# Designing an antibody Fv against a plant Suppressor of forked domain

## The target and its site

The target is a Suppressor of forked domain-containing protein from Mesangiospermae, a large group of flowering plants. The sequence used here may be only one domain of it. Proteins of this family are known for their part in processing the 3' ends of messenger RNAs.

Target sequence: MRSVQHISSAPGFLAMYERTRQYTLADELLDRMTKRFKTSCNIWLRCIQLALKQSKDLEYIKSIVKCALLSIPQSKRIKFLSQTAILEFKRGVPEEGRSRFELILRESPKRTDLWSVYLDQVIKHL

The binder is an antibody Fv, a heavy-chain variable domain paired with a light-chain one. Binder residues are numbered sequentially along each chain, not by an antibody scheme.

Starting design: VH: EVQLVESGGGVVQPGRSLRLSCAASEFDFSFYNMHWVRQAPGKGLEWVALIDSDDDVKYYADSVKGRFTISRDNSKNTLYLQMNSLRAEDTAVYYCARMQDPDFSDFGDSDVWGQGTTVTVSS VL: EIVMTQSPAFMSATPGDKVNISCKASQDVGSYLNWYQQKPGEAAIFIIQEATNLQPGISPRFSGSGYGTDFTLTINNIESEDAAYYFCLQQLSYPLTFGGGTKVEIK

Structure prediction before any mutation:
């Protein structure tokens, strides 16, 4: 089976669209990418990143999270949720990031690496 | 602190094989794309290979394609480089690297490079 | 593949100088251009992300500029500790490619 094209090559266009505030074009590109690469954690994280940069409301962010979790395999869920929380700390509402990390850690309490990330985010943003 | 430690380097004859390992610690290895970069004696840096964290996608420099295989074992936090049909021009220090992804600079993760392991291919 | 050409290959500078290192891409790489510093016998250190973004812990004497095909790393008020090889890297498309490097020596 041929390897799929590396996702990092597409983000040059995304970064350009974001920098020039062409959010409609960025959204259209991401819509095509989520359909082609629907199991990609990184594509869904770019969707959340873009939505937070546009200051979309919490319900909009939650809808992306729900769609992503229906599409990505179980093995990618902790990565996706923890990285979403980091984006929420940095660009969204930090209390949402905290709530999300606490849910992750309740289900994975032995993940000391995630505890370290969580504490770093709390120190930096709360 | 985040660490990458390479091993498996040595002196080998042309045509032989060698397997490099890179042990990762103090970060969730399974979240990150991982790279091999090499530097021949007295020369510049050359990117060798990538394995993606997300889709298990692999890319190679043209100079090694077909001869080298990058792989990872996330349960062991270990990156590998299988080097077959070695040539004199493969002589280099091989670095294992976690490179900051430009798409995800918001995560604040910096580059992490190992100390390198030396491969010498000589008769 | 995208060829990265650095110039000069070698330069010598006096402490306090302003130094410019050029990196030219064979194709438009947008802003996906990184800079690395490598001191003899050491692994490379990441100094500039995405053409202009100075990494945490790196002296503000370093700055990057450029877009597309022409990029510059600038070292203001150069110090003896800055003696090193400097490499650019394009990160737009695989295979990733480094420039040939610029060796900077301090007198």
């Amino acid at each position: 089976m041929r390897s799929v094209q590396h996702i990092s090559s597409a983000p040059g266009f995304l970064a350009m669209y974001e920098r020039t505030r062409q959010y409609t074009l960025a959204d259209e590109l991401l819509d095509r990418m989520t359909k082609r690469f629907k199991t990609s954690c990184n594509i869904w994280l770019r969707c959340i990143q873009l939505a937070l940069k546009q200051s979309k409301d919490l319900e909009y962010i939650k809808s992306i999270v729900k769609c992503a979790l229906l599409s990505i395999p179980q093995s990618k869920r902790i990565k996706f949720l923890s990285q979403t929380a980091i984006l929420e700390f940095k660009r969204g509402v930090p209390e949402e990031g905290r709530s999300r990390f606490e849910l992750i850690l309740r289900e994975s309490p032995k993940r000391t690496d995630l505890w370290s990330v969580y504490l770093d985010q709390v120190i930096k943003h709360l | 602190e985040v660490q990458l430690v390479e091993s498996g380097g040595g002196v080998v004859q042309p045509g032989r094989s060698l397997r490099l390992s890179c042990a990762a610690s103090e970060f969730d290895f399974s979240f990150y794309n991982m790279h091999w970069v090499r530097q021949a004696p007295g020369k510049g840096l050359e990117w060798v290979a990538l394995i993606d964290s997300d889709d298990d996608v692999k890319y190679y420099a043209d100079s090694v394609k077909g001869r080298f295989t990058i792989s990872r074992d996330n349960s062991k936090n270990t990156l590998y480089l299988q080097m077959n049909s070695l040539r004199a021009e493969d002589t280099a220090v091989y670095y294992c690297a976690r490179m900051q992804d430009p798409d995800f600079s918001d995560f604040g993760d910096s580059d992490v490079w190992g100390q390198g392991t030396t491969v010498t291919v000589s008769s | 593949e995208i060829v990265m050409t650095q110039s000069p290959a070698f330069m010598s500078a006096t402490p306090g100088d302003k130094v410019n290192i050029s990196c030219k891409a064979s194709q438009d790489v947008g802003s996906y251009l990184n800079w690395y510093q490598q001191k003899p016998g050491e692994a490379a250190i990441f100094i500039i992300q995405e053409a202009t973004n100075l990494q945490p812990g790196i002296s503000p004497r370093f700055s990057g500029s450029g877009y597309g095909t022409d990029f510059t790393l600038t070292i203001n008020n150069i110090e003896s500790e800055d003696a090193a090889y400097y490499f650019c890297l394009q990160q737009l498309s695989y295979p990733l490619t480094f420039g040939g490097g610029t060796k900077v020596e301090i007198k």

The site lies mostly on helices and is rich in positive charge: Arg19, Arg46, Lys76, Lys79, Lys90 and Arg91 all belong to it. Between them sit greasy side chains such as Leu45, Ile86, Leu87 and Leu114, with polar Asn42 and Gln49 nearby. In the starting design, heavy-chain Asp54 pairs with Lys76, Asp106 pairs with Arg91, and Phe104 and Phe107 lie against the helices.

Nothing here is measured: the structures are computed, and so is each outcome, by comparing how a structure prediction model rates the interface with and without the change. Each trial starts from the parent sequence, meaning the best design so far.

## CDR-H2, CDR-H3 and the light-chain edge

Trial 1 puts serine in place of heavy-chain Asp55, in CDR-H2. Predicted binding is weaker, so the parent sequence stays as it was. Asp55 has no steady target contact to lose, and Ser55 is not placed reliably, so the contacts don't explain the result. One possible reason is the loss of a negative charge facing a positively charged site.

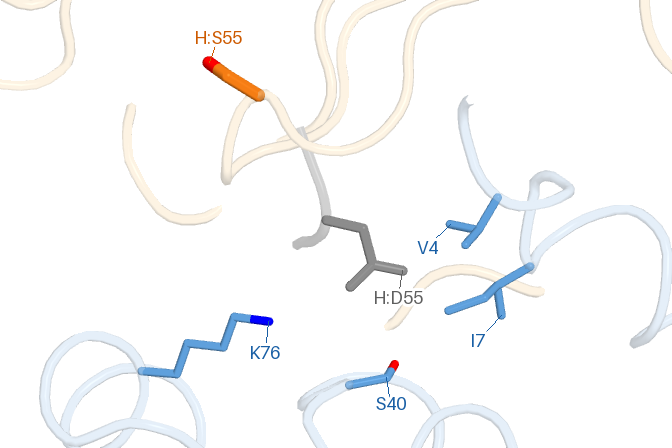
Close-up of serine in place of heavy-chain Asp55, laid onto the earlier design's pose, with the old side chain gray, the new one orange and target residues Val4, Ile7, Ser40 and Lys76 blue. In every panel, a dashed line is a polar contact in that particular model; the discussion ignores those that don't recur across predictions.

Trial 2 makes two changes in CDR-H3: leucine in place of heavy-chain Phe107 and tyrosine in place of Gly108. Together they are predicted to boost binding by a large margin, and both join the parent sequence. Leu107 touches the same target residues as Phe107 did: Gln83, Ile86 and Leu87. Tyr108, like Gly108, has no steady contact. Leucine's smaller, flexible side chain may suit this greasy spot better, but this trial can't separate the two changes.

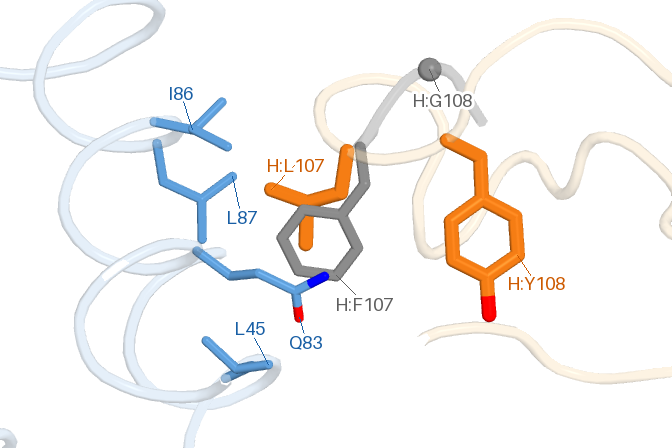
Close-up of leucine in place of heavy-chain Phe107 and tyrosine in place of Gly108, with target residues Leu45, Gln83, Ile86 and Leu87.

Trial 3 puts histidine in place of light-chain Leu92, in CDR-L3. Predicted binding is essentially unchanged, and the change is not kept. Leu92 rests against the target's Arg19 and hydrogen-bonds to it through its backbone; His92 only grazes Ala10 and Pro11. Elsewhere, heavy-chain Asp55 gains a salt bridge with Lys76 and Phe31 gains contact with Leu114, which may offset the loss.

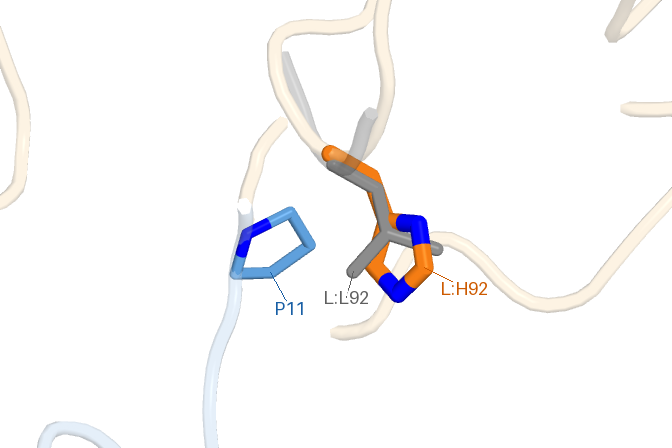
Close-up of histidine in place of light-chain Leu92, with the old binder laid onto the new pose and target residue Pro11 drawn.

Trial 4 puts alanine in place of heavy-chain Asp103, in CDR-H3. Predicted affinity decreases, and the parent sequence keeps its aspartate. Asp103 forms salt bridges with Arg19 and Arg46, though it also sits near the like-charged Glu18. Ala103 still lies against Arg46 and keeps the backbone hydrogen bond to Gln49, but it has no charge to offer the arginines, which is the likely cost.

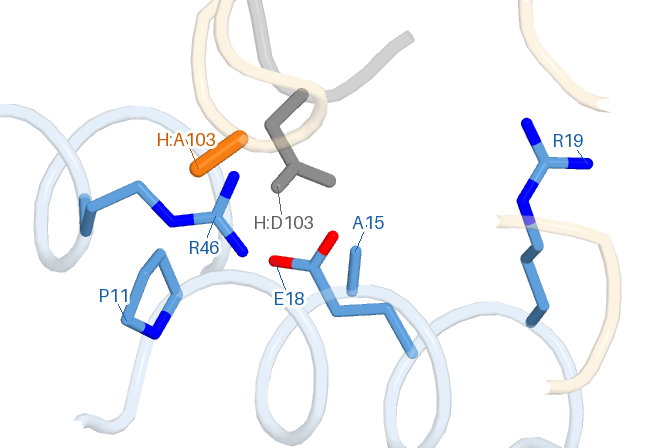
Close-up of alanine in place of heavy-chain Asp103, with target residues Pro11, Ala15, Glu18, Arg19 and Arg46.

## The Asn42 and Lys79 patch and its greasy neighbor

Trial 5 combines asparagine in place of heavy-chain Ser53, in CDR-H2, with threonine in place of Phe104, in CDR-H3. Predicted binding is much weaker, and neither change is kept. Ser53 hydrogen-bonds to Asn42 and Lys79, while Phe104 covers Asn42 and Arg46. Neither replacement is placed reliably. Threonine is far smaller than phenylalanine and has no ring, which may matter, but the pair can't be untangled here.

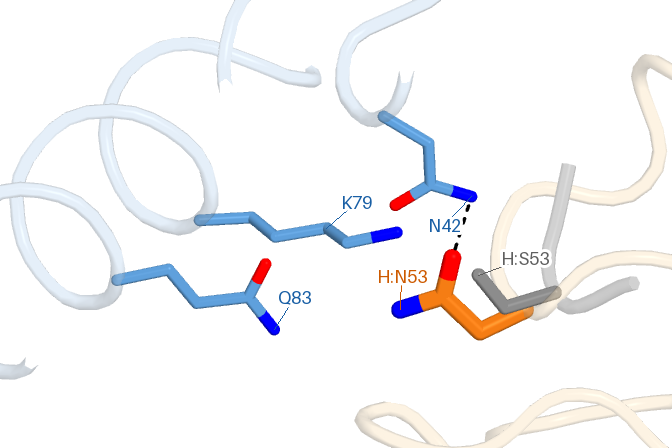
Close-up of asparagine in place of heavy-chain Ser53, with target residues Asn42, Lys79 and Gln83.

Trial 6 puts methionine in place of heavy-chain Asp54, in CDR-H2. The change is predicted to diminish binding severely, so Asp54 remains. That aspartate does a lot: it forms salt bridges with Lys76 and Lys79, and its side chain hydrogen-bonds to Ser40, to Asn42 and to the backbone of Cys41 and Asn42. Met54 has no dependable position. An uncharged, greasy side chain can't replace those polar contacts, which probably accounts for the drop.

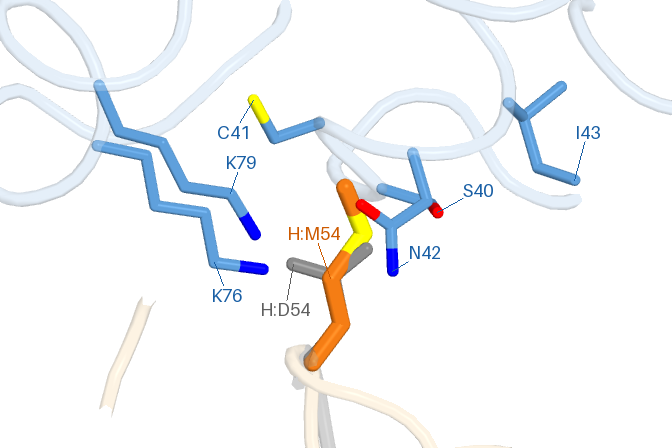
Close-up of methionine in place of heavy-chain Asp54, laid onto the earlier design's pose, with target residues Ser40, Cys41, Asn42, Ile43, Lys76 and Lys79.

Trial 7 pairs serine in place of heavy-chain Leu107, in CDR-H3, with histidine in place of light-chain Leu92, in CDR-L3. Predicted affinity decreases sharply, and the parent sequence is unchanged. Leu107 sits against Gln83, Ile86 and Leu87, whereas neither new side chain is placed with any certainty. Because the same histidine made no real difference to this parent in trial 3, the small, polar serine is the likelier culprit.

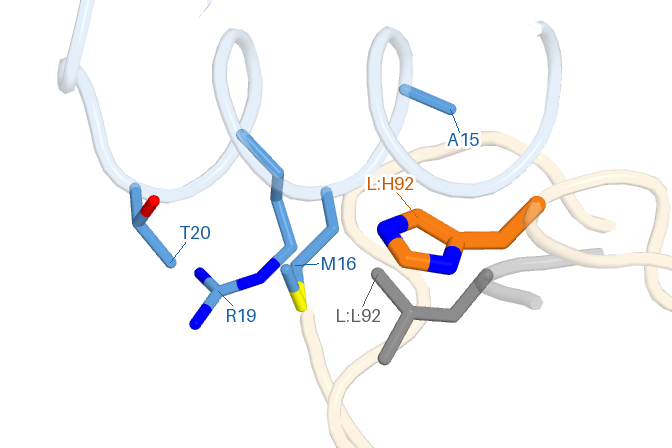
Close-up of histidine in place of light-chain Leu92, with target residues Ala15, Met16, Arg19 and Thr20.

Trial 8 makes two changes in CDR-H2: asparagine in place of heavy-chain Asp54 and glutamate in place of Asp56. Predicted binding is far weaker, and both are dropped. Asp54 holds the contacts described in trial 6, while Asp56 makes only slight contact with Ser40. Neither new residue settles into a trustworthy position. Asparagine is close to aspartate in size but lacks its charge, so the lost attraction to Lys76 and Lys79 may be the reason, though Glu56 could contribute.

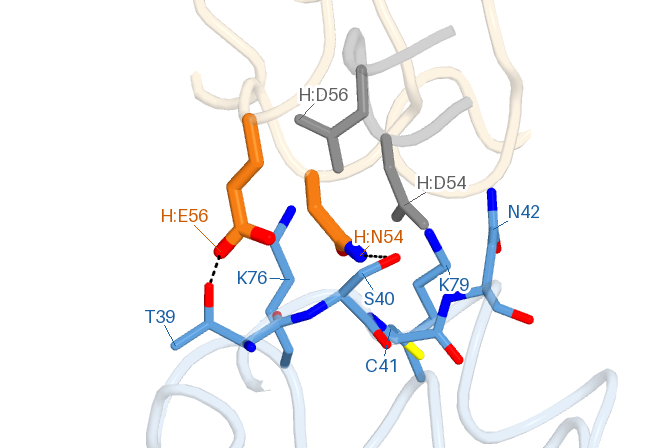
Close-up of asparagine in place of heavy-chain Asp54 and glutamate in place of Asp56, with target residues Thr39, Ser40, Cys41, Asn42, Lys76 and Lys79.

Trial 9 puts aspartate in place of heavy-chain Ser53, in CDR-H2. Predicted binding is improved, and Asp53 enters the parent sequence. Ser53 hydrogen-bonds to Asn42 and Lys79; Asp53 keeps the bond to Asn42 and forms a salt bridge with Lys79. Adding a negative charge beside a lysine is the plausible gain. The binder also shifts, bringing Asp55 into a salt bridge with Lys76 and Phe31 against Ile78, while Asp106 loses some contact with Arg91.

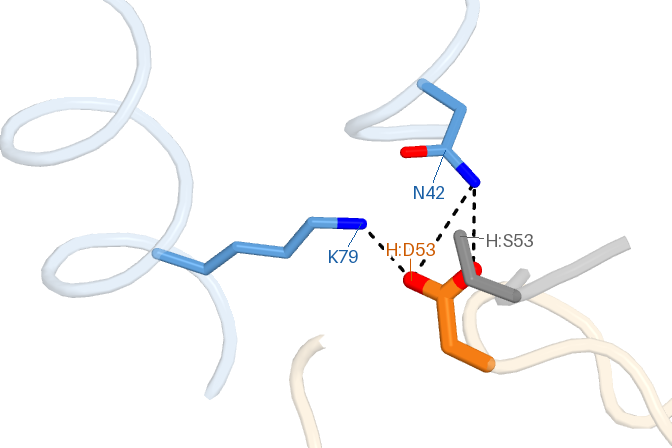
Close-up of aspartate in place of heavy-chain Ser53, with target residues Asn42 and Lys79.

Trial 10 puts phenylalanine in place of heavy-chain Leu107, in CDR-H3. Predicted binding is much reduced, and leucine stays. Leu107 touches Gln83, Ile86 and Leu87; Phe107 is not reliably placed. Tyr108 is present on both sides of this comparison, so the preference for leucine stands on its own here. The bulkier ring may simply fit less well.

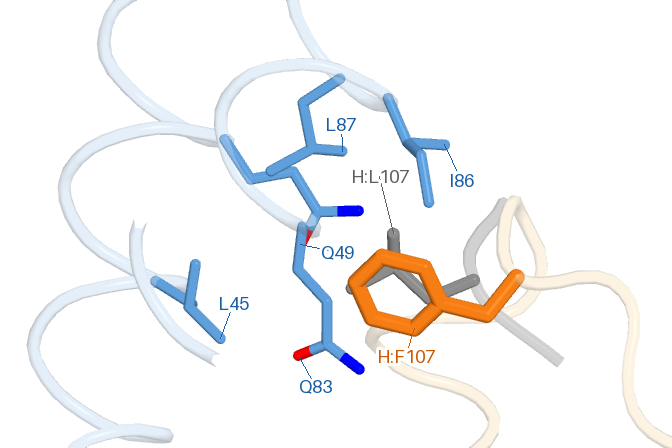
Close-up of phenylalanine in place of heavy-chain Leu107, with target residues Leu45, Gln49, Gln83, Ile86 and Leu87.

## CDR-H1, CDR-H3 and the light-chain loops

Trial 11 combines serine in place of heavy-chain Asp28, in CDR-H1, with valine in place of light-chain Ser31, in CDR-L1. Predicted affinity increases, and both changes are carried forward. Asp28 has a salt bridge with Arg111 but sits close to the like-charged Asp113; Ser28 hydrogen-bonds to Asp113 instead. Relief of that repulsion may help. Light-chain residue 31 has no steady contact before or after, so its share is unknown.

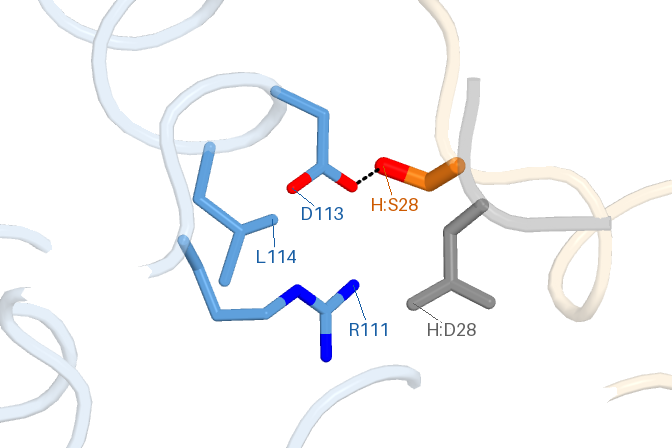
Close-up of serine in place of heavy-chain Asp28, with target residues Arg111, Asp113 and Leu114.

Trial 12 puts asparagine in place of heavy-chain Phe104, in CDR-H3. Predicted binding is weaker, and Phe104 is retained. The phenylalanine covers Asn42, Leu45, Arg46 and Gln49, while Asn104 makes only slight contact with Asn42 and Arg46. The smaller side chain, with no aromatic ring, likely leaves this surface poorly covered.

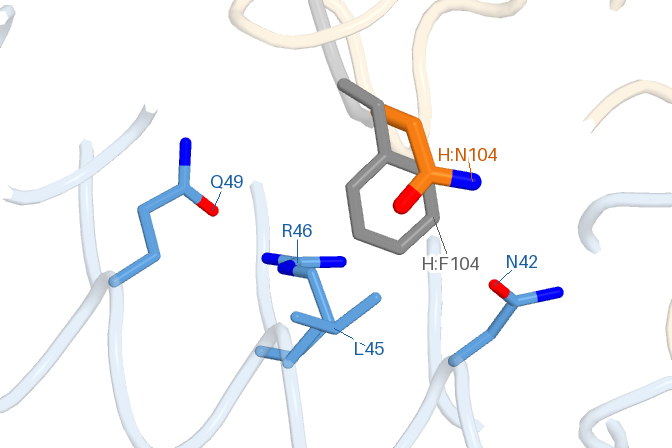
Close-up of asparagine in place of heavy-chain Phe104, with target residues Asn42, Leu45, Arg46 and Gln49.

Trial 13 puts histidine in place of light-chain Leu92, in CDR-L3. This time predicted binding is reduced, and leucine stays. In the current parent, Leu92 only brushes Arg2, and His92 has no steady contact. The binder shifts, and heavy-chain Asp103 loses its salt bridge with Arg2, a plausible indirect cost.

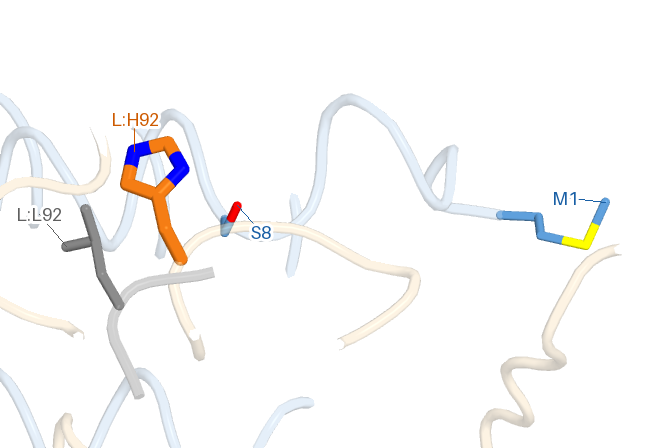
Close-up of histidine in place of light-chain Leu92, with target residues Met1 and Ser8.

Trial 14 pairs asparagine in place of heavy-chain Asp53, in CDR-H2, with histidine in place of light-chain Leu92, in CDR-L3. Predicted binding is far weaker, and neither is kept. Asp53 loses its hydrogen bond to Asn42 and its salt bridge with Lys79; Asn53 still touches Lys79 and bonds to it through its backbone. The fall is larger than with the histidine alone in trial 13, which suggests that losing the charge at 53 adds to the damage.

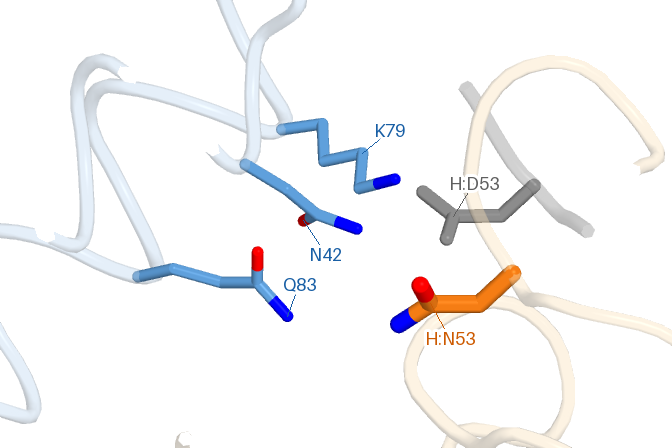
Close-up of asparagine in place of heavy-chain Asp53, with target residues Asn42, Lys79 and Gln83.

Trial 15 combines arginine in place of heavy-chain Ser28, in CDR-H1, with lysine in place of Tyr59, in CDR-H2. Predicted affinity decreases greatly, so the parent sequence keeps both residues. Ser28 trades its hydrogen bond to Asp113 for a faint touch by Arg28, and residue 59 goes from slight contact with Val4 to slight contact with Ser8. Phe31 also loses Ile78 and Leu114. Two added positive charges may suit this largely basic site badly, but their effects can't be separated.

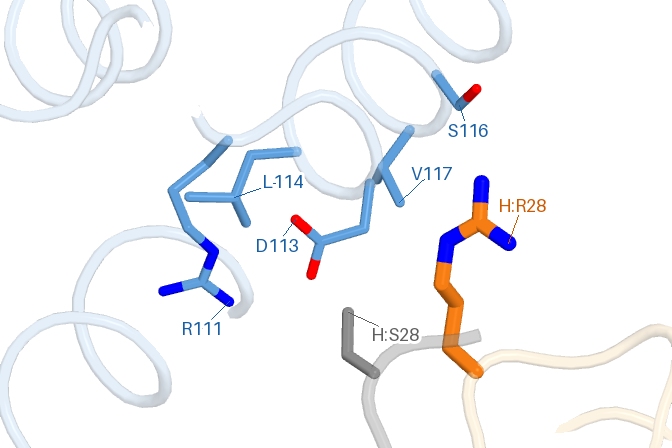
Close-up of arginine in place of heavy-chain Ser28, with target residues Arg111, Asp113, Leu114, Ser116 and Val117.

Trial 16 puts isoleucine in place of heavy-chain Phe104, in CDR-H3. Predicted binding is much weaker, and phenylalanine stays. Ile104 still covers Leu45, Arg46 and Gln49 but loses Asn42. As the binder shifts, Phe31 loses Ile78 and Gln83, and Asp103 loses Arg2. Greasiness alone seems not to be enough; the missing aromatic ring may matter. Why isoleucine fares worse than asparagine is not clear from the contacts.

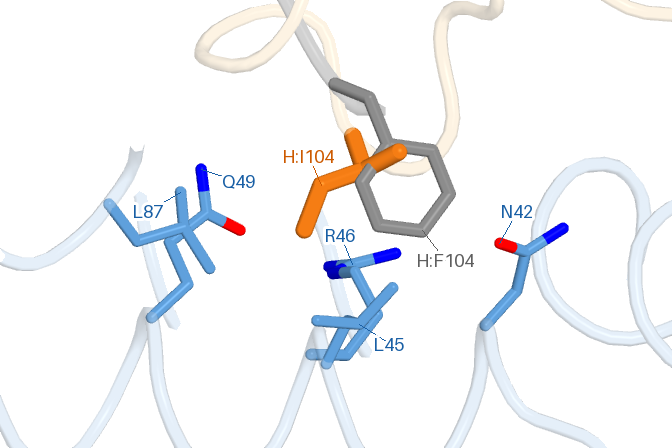
Close-up of isoleucine in place of heavy-chain Phe104, with target residues Asn42, Leu45, Arg46, Gln49 and Leu87.

Trial 17 puts aspartate in place of heavy-chain Phe27, in CDR-H1. The change is predicted to diminish binding strongly, and it is rejected. Phe27 only skims Asp113, whereas Asp27 lies against Arg111, which looks favorable by charge. The direct contacts therefore don't explain the loss. Phe31 does lose its contact with Gln83, so an indirect effect of removing a large aromatic side chain is possible.

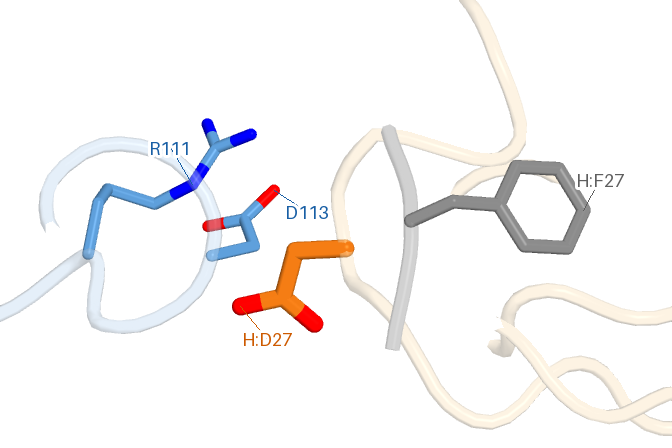
Close-up of aspartate in place of heavy-chain Phe27, with the old binder laid onto the new pose and target residues Arg111 and Asp113 drawn.

## The final design

The best design is the parent sequence left by trial 11. It carries heavy-chain Ser28, Asp53, Leu107 and Tyr108 and light-chain Val31, and its predicted binding is far stronger than that of the starting design.

Final design: VH: EVQLVESGGGVVQPGRSLRLSCAASEFSFSFYNMHWVRQAPGKGLEWVALIDDDDDVKYYADSVKGRFTISRDNSKNTLYLQMNSLRAEDTAVYYCARMQDPDFSDLYDSDVWGQGTTVTVSS VL: EIVMTQSPAFMSATPGDKVNISCKASQDVGVYLNWYQQKPGEAAIFIIQEATNLQPGISPRFSGSGYGTDFTLTINNIESEDAAYYFCLQQLSYPLTFGGGTKVEIK

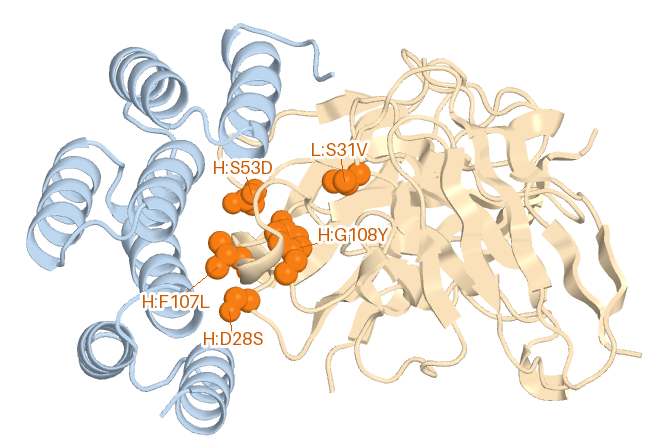
The whole final complex, with the target pale blue, the binder pale orange and the side chains that differ from the start shown as orange spheres.

## What this target wants from a binder

The predictions favor negative charge in CDR-H2. Aspartate at heavy-chain 54 matters most clearly, facing Lys76 and bonding around Ser40 to Asn42: methionine loses badly, and so does asparagine, though that was tested alongside Glu56. Aspartate at 53 suits Asn42 and Lys79 better than serine, and aspartate at 55 is also worth keeping. In CDR-H3, Asp103 serves the target's arginines better than alanine does.

CDR-H3 also needs two different greasy side chains. Position 104 favors phenylalanine over asparagine or isoleucine, and threonine also fails in combination. Position 107 favors leucine: phenylalanine is too poor a substitute, and serine appears to be as well. Tyr108 arrived with Leu107, so its own value is untested.

In CDR-H1, keep Phe27. Near Asp113, a small polar serine at 28 looks better than aspartate or arginine, though both comparisons included a second change. Leucine at light-chain 92 is the safer choice, since histidine ranges from neutral to harmful depending on the parent.

Avoid removing acidic side chains that face the lysines and arginines, and avoid swapping the key greasy residues for others merely because they are also greasy. All of this is what the model favors; whether any of these designs really binds remains unknown.